# Mutating a minibinder against a DUF6950 family protein

The target is a DUF6950 family protein from Paracoccaceae.

Target sequence: MTRHPEWRARLTAFIAEHSRTAYRPGRHDCILFAGGARLAVRGEDLTGPYIGRYRTIAGGLKLLRTLGHADHVSAITGGLEQIPVAYAQVGDLVELEGEDGLAAMGVVGGEHIYALTPRGAGLVLLTSARRAWRQ

Starting binder: MASSGKSKSEQVREVERQLRRARRKERRAVRRIRRRTPDGDVNVAIIEAGLKYDDVIQPLKARLRAILA

The two are predicted to dock like this:
Amino acid sequence: MTRHPEWRARLTAFIAEHSRTAYRPGRHDCILFAGGARLAVRGEDLTGPYIGRYRTIAGGLKLLRTLGHADHVSAITGGLEQIPVAYAQVGDLVELEGEDGLAAMGVVGGEHIYALTPRGAGLVLLTSARRAWRQ
Amino acid sequence: MASSGKSKSEQVREVERQLRRARRKERRAVRRIRRRTPDGDVNVAIIEAGLKYDDVIQPLKARLRAILA
């Protein structure tokens, strides 16, 4: 699989749209942010089963398991090649250490990763990533 | 490939220097963005810088992989 031909513009628009969107399980969260980045970069929409279907983080994780996924990382990275973090490039997906044993996800934007925070898409250093997937 | 007169390790070091230079330029661009918009939303400007320098960085990474293959 290859990236959407306009992936650069689509990724930029996605970041612009979500720069100030508040965290809200089932509307704007780790699943939907990483899935939205995949839609932007690859044209593959994995978010449909999740939007509006839960209102808590626990509800979202339960829905993932009902749909046959072990966790949100595997749900959003399915079919992608895992790569060394050192090989990550702009547009790739990454896993970050999160809170309470729950991994966070982000999309590479250069030396930084865009990850969803309560204040919108936040920035962390690429060296914070522990796994990466080629989009 | 025909010999270039440079060792494999020297070729690697040259590409690594070019990568460090490109990343340093990106860091400088990001610092300028943050200074100009200290309380503003910088995410769009930062992704645009990342995309710009990715055009330099990815060919260098590909060259490094080819040398090391």

All structures and binding outcomes here are computed predictions, with no experiment behind them.

## The contacts around target Tyr114, Arg8 and Glu111

Trial 1 gives the starting binder tyrosine in place of Asp41 and leucine in place of Asn43, both on helix 2. The pair seems to matter little for predicted binding, so the starting design remains the baseline. Position 41 loses its hydrogen bond to target Ser19. Leu43 keeps the contacts with target Tyr114 and trades a hydrogen bond to the target's Ala121 backbone for packing against Ser19, Ala121 and Leu123. Gains and losses may cancel.

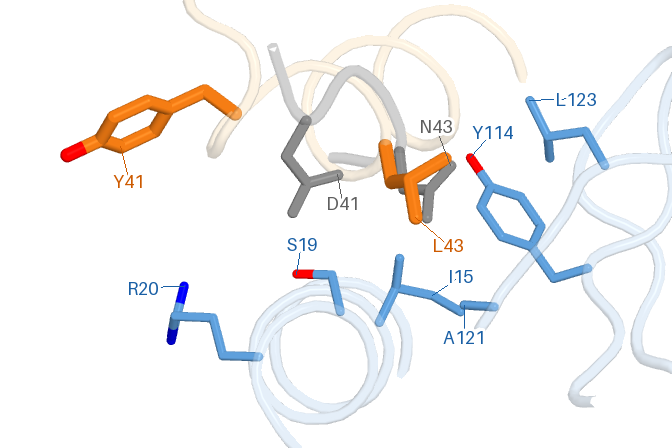
Leucine in place of Asn43 and tyrosine in place of Asp41, with old side chains gray, new ones orange, and target residues including Ser19, Tyr114 and Leu123 blue. Each close-up shows one of several predicted models, with close polar atoms joined by dashes; a bond that most other predictions lack is treated as absent in the text.

Trial 2 puts serine in place of Leu51 and threonine in place of Lys61. This weakens predicted binding and is dropped. Leu51 rests against target Trp7, Arg8 and Val90, whereas the small, polar serine only grazes the last two. Thr61 exchanges hydrogen bonds to the target's Ala86 and Ala88 backbone for contacts with Tyr87 and Gln89. Lost hydrophobic packing is a plausible cause, though either mutation could contribute.

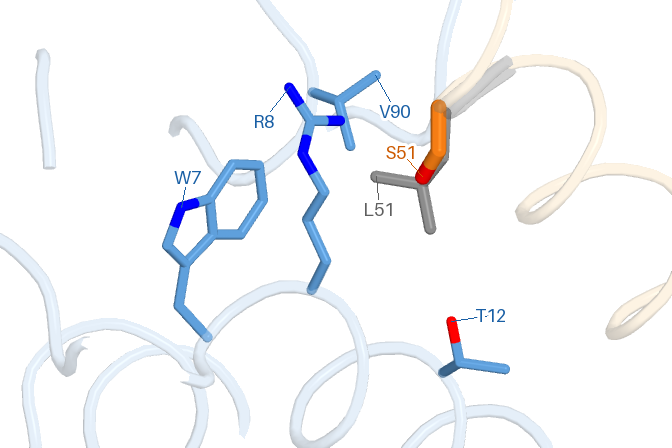
Serine in place of Leu51, beside target Trp7, Arg8 and Val90.

Trial 3 tries leucine in place of Glu26, on helix 1, and phenylalanine in place of Val44. Afterward, predicted affinity is far lower, and the baseline stays. Glu26 had hydrogen-bonded to the backbone of target Glu111, and Val44 had rested against target Ala16. The variant cannot be placed reliably on the target, so crowding by the ring and loss of that bond are only guesses.

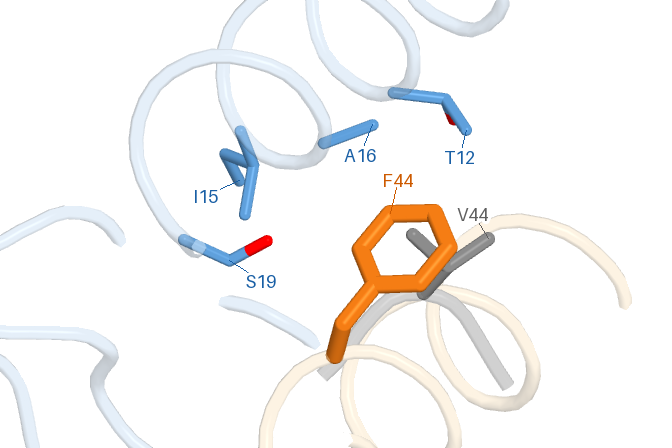
Phenylalanine in place of Val44, with target Thr12, Ile15, Ala16 and Ser19.

Trial 4 uses leucine in place of Ala22 and phenylalanine in place of Asn43. These appear to make little difference to modelled binding, and neither is kept. Position 22 makes no lasting contact either way. Phe43 spreads over target Ser19, Tyr114 and Ala121 through Leu123, suggesting room for a large side chain but little reward for one.

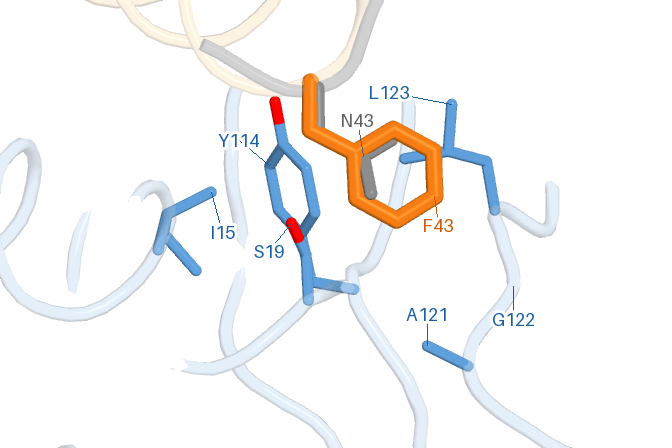
Phenylalanine in place of Asn43, near target Ser19, Tyr114 and Leu123.

Trial 5 combines leucine in place of Asn43 with phenylalanine in place of Leu51. The combination strengthens predicted binding and becomes the baseline. Leu43 lies against target Ser19, Tyr114 and Leu123, retaining its backbone hydrogen bond to Tyr114. Phe51 keeps the contacts with target Trp7, Arg8 and Val90 and reaches Leu11 in this model. The ring may fill that largely hydrophobic patch better. Leu43 brought no gain alongside Tyr41, which points toward Phe51, but neither mutation is tested alone.

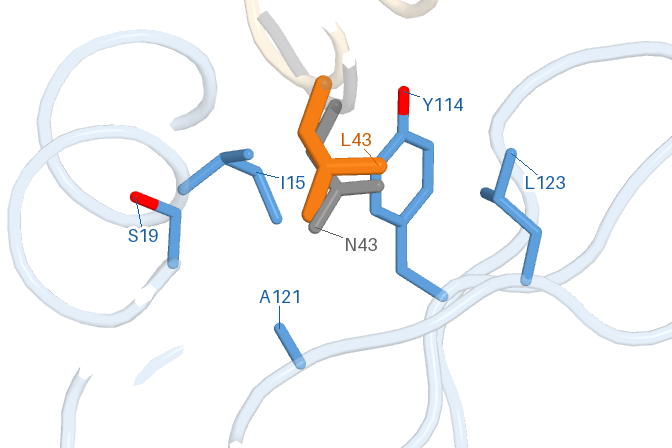
Leucine in place of Asn43, near target Ser19, Tyr114 and Leu123.

Trial 6 introduces phenylalanine in place of Ile47 and histidine in place of Asp55. Expected affinity is much lower afterward, and both are discarded. In the baseline, Ile47 sits among target Thr12, Gly109 and Tyr114, and Asp55 forms a salt bridge with target Arg8. The ring may be too bulky, and histidine lacks the negative charge, but there is no trustworthy bound structure to check either idea.

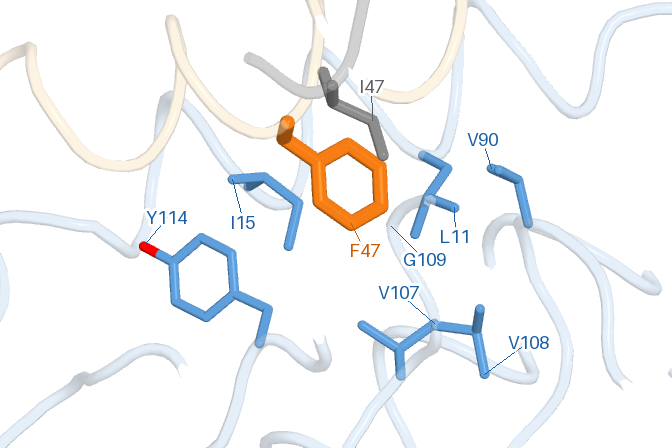
Phenylalanine in place of Ile47, with target Leu11, Ile15, Gly109 and Tyr114.

Trial 7 puts leucine in place of Ile47 and lysine in place of Val56. The pair seems to help predicted binding, and both join the baseline. Leu47 retains the isoleucine's contacts and adds target Leu11 and Ile15. Leucine branches farther from the backbone, which may let the same volume fit better against this target helix. Position 56 has no stable contact before or after, so Leu47 is the likelier contributor, though this is not isolated.

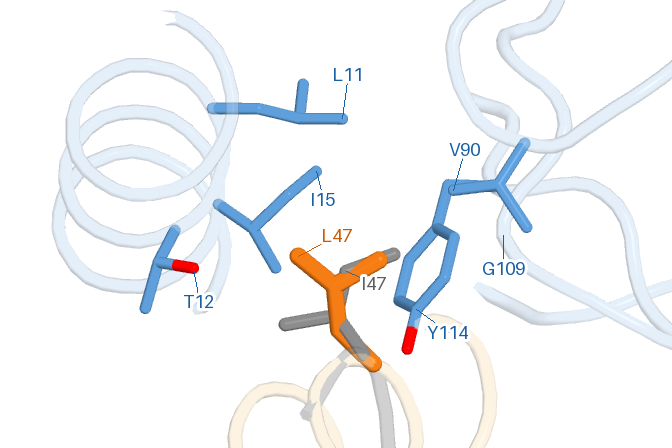
Leucine in place of Ile47, among target Leu11, Thr12, Ile15 and Tyr114.

## The binder's periphery

Trial 8 tests lysine in place of Asp41 and glutamate in place of Leu68. This leaves computed binding essentially unchanged, and the baseline holds. The positions lie at opposite ends of helix 2, and in this background neither engages the target steadily, whichever residue it carries.

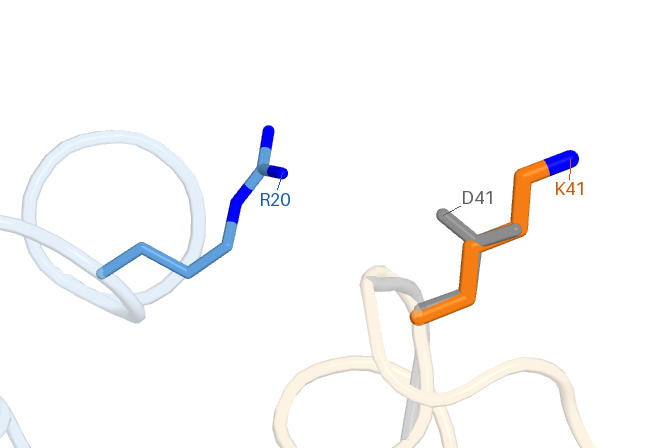
Lysine in place of Asp41, with target Arg20.

Trial 9 repeats lysine in place of Asp41, now with alanine in place of Arg28. After these mutations, predicted affinity is about the same, and neither is carried forward. Position 28 also lacks a steady target partner, which probably explains why the charge changes count for little.

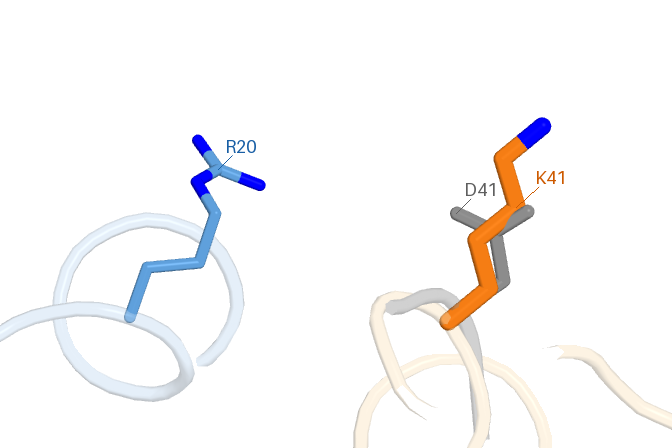
Lysine in place of Asp41, shown alongside target Arg20.

## The helix faces toward target Val90, Glu111 and Leu123

Trial 10 brings serine in place of Glu48 and valine in place of Asp54. Together they seem to hurt predicted binding and are dropped. Position 48 loses a glancing contact with target Thr12, and binder Val44 also loses its packing there. Val54 meets target Val90 just as aspartate did. Looser packing at Thr12, or removal of negative charge near target Arg8, could be responsible.

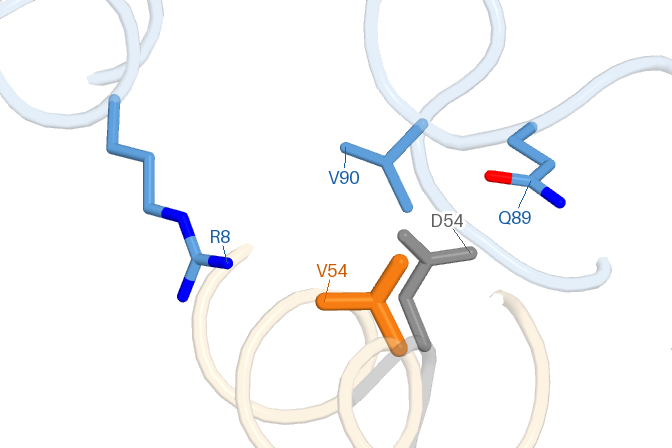
Valine in place of Asp54, near target Arg8, Gln89 and Val90.

Trial 11 puts tyrosine in place of Ile46 and asparagine in place of Asp55. This greatly weakens modelled binding, so the baseline stays. Tyr46 still rests on target Leu123, but neutral Asn55 only brushes target Arg8, losing the salt bridge. The bridge from binder Arg23 to target Glu111 also disappears. Lost charge pairing at position 55 would fit trial 6 too, although both trials carry a second mutation.

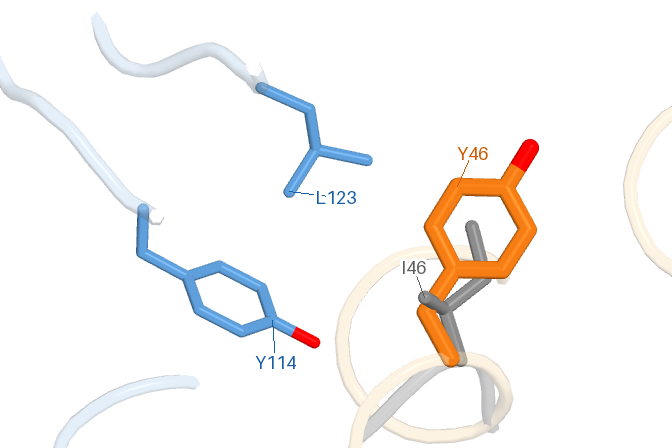
Tyrosine in place of Ile46, beside target Tyr114 and Leu123.

Trial 12 tries lysine in place of Gln18 and glutamine in place of Arg23, both on helix 1. Expected affinity is roughly the same afterward, and neither is adopted. Position 18 has no steady contact. Gln23 still leans on target Glu111 without the salt bridge, suggesting that this bridge is dispensable and does not by itself explain trial 11.

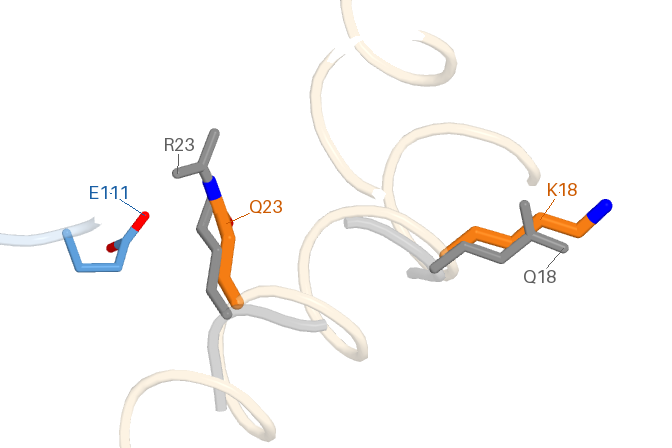
Glutamine in place of Arg23 and lysine in place of Gln18, with target Glu111.

Trial 13 uses aspartate in place of Gly50 and tyrosine in place of Asp54. The pair appears to harm predicted binding and is set aside. Where glycine made only faint contact, Asp50 hydrogen-bonds to target His112 and Tyr114, while Tyr54 adds target Gln89. However, binder Arg23 loses target Glu111, and binder Glu26 loses target Gly110. The added bulk may displace helix 1, or burying a carboxylate may cost more than its bonds repay.

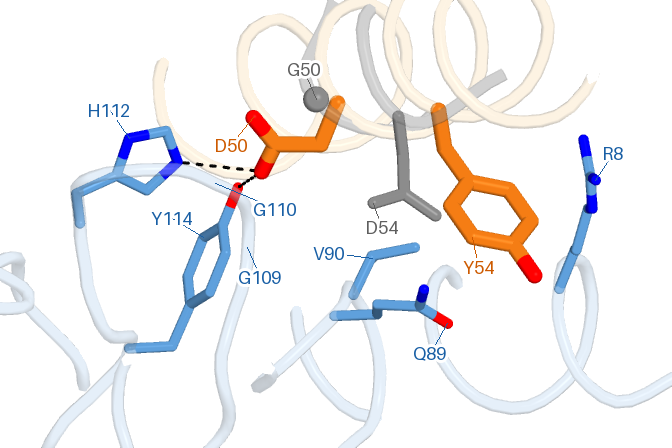
Aspartate in place of Gly50 and tyrosine in place of Asp54, near target Gln89, Val90, His112 and Tyr114.

Trial 14 introduces tyrosine in place of Glu26 and leucine in place of Arg65. This leaves predicted binding about where it was, and the baseline stands. Tyr26 preserves the packing and the hydrogen bond to the backbone of target Glu111, removes a like-charge pairing, and bonds to target His112. Losses may offset this: Leu65 no longer grazes target Tyr87, binder Leu47 leaves target Gly109, and binder Lys61 loses its bond to target Ala86.

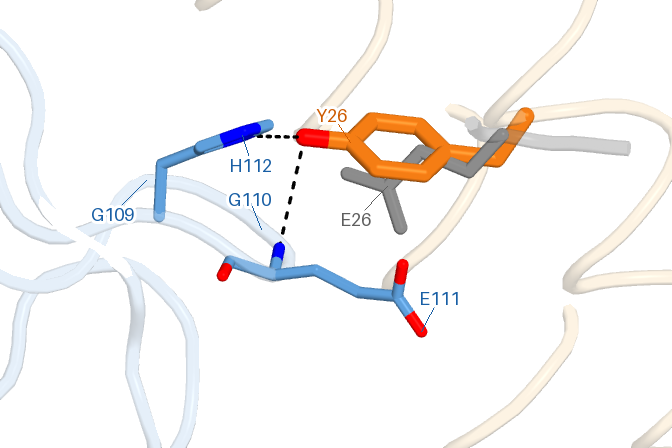
Tyrosine in place of Glu26, beside target Gly110, Glu111 and His112.

Trial 15 pairs aspartate in place of Glu26 with tryptophan in place of Phe51. Afterward, computed affinity is far lower, and both are dropped. The shorter Asp26 loses target Gly110 and the bond to the Glu111 backbone. Trp51 gains no new partners, while binder Val44 and Leu47 lose target Thr12 and Gly109, respectively. The larger ring may wedge helix 2 outward, but the two mutations cannot be separated.

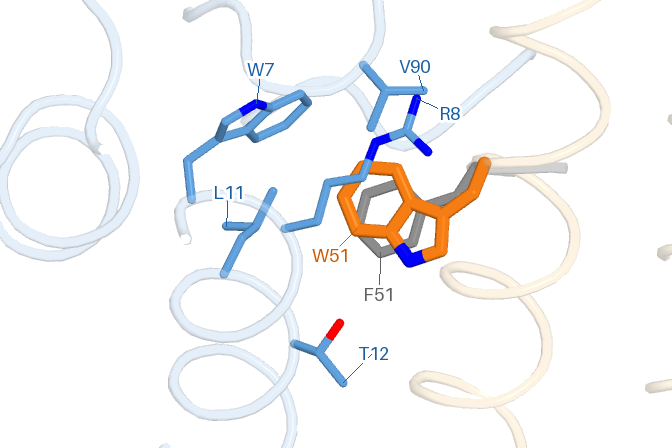
Tryptophan in place of Phe51, beside target Trp7, Arg8 and Val90.

Trial 16 puts valine in place of Arg34 and methionine in place of Asp54. They seem to hurt modelled binding and are not kept. Val34 gives up light contacts with target His112 and Leu123. Met54 adds target Trp7 and Gln89, while binder Leu47 loses target Gly109. Every variant lacking Asp54 fares worse, suggesting that its charge or compact shape matters more than extra packing.

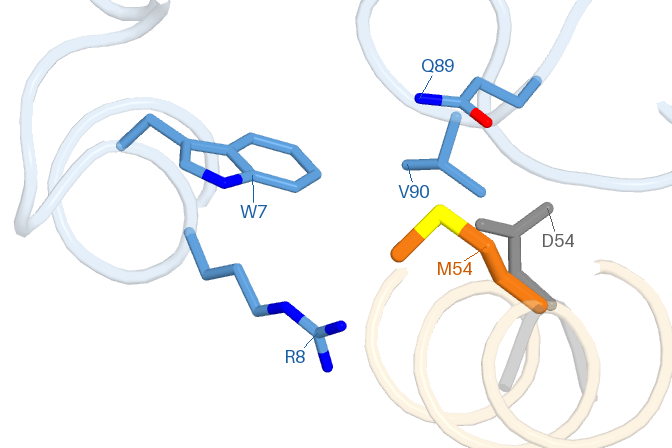
Methionine in place of Asp54, near target Trp7, Arg8, Gln89 and Val90.

## The whole interface

The best design comes from trial 7 and is predicted to bind far better than the start. It carries Leu43, Leu47, Phe51 and Lys56.

Final binder: MASSGKSKSEQVREVERQLRRARRKERRAVRRIRRRTPDGDVLVAILEAGFKYDDKIQPLKARLRAILA

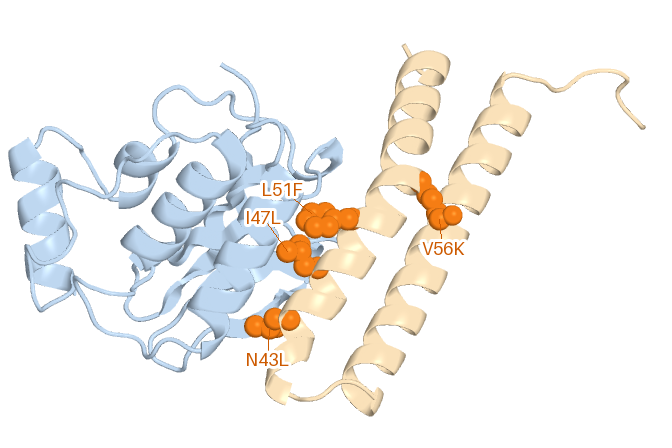
The final complex, with the target pale blue, the binder pale orange, and side chains that differ from the start as orange spheres.

The predictions favor a closely fitted hydrophobic stripe on binder helix 2: Leu43 by target Tyr114 and Leu123, a compact Val44 by target Ala16, Leu47 between target Leu11, Ile15 and Tyr114, and Phe51 against target Trp7, Arg8 and Val90. Beside it, they favor aspartates at binder positions 54 and 55, the latter paired with target Arg8. Binder position 26 appears to need a side chain long enough to hydrogen-bond to the target's Glu111 backbone, as glutamate and tyrosine do.

Because the mutations come in pairs, the cautions are inferences too. The predictions favor avoiding aromatic rings at binder positions 44, 46 and 47, aspartate at 50, serine or tryptophan at 51, and loss of either Asp54 or Asp55.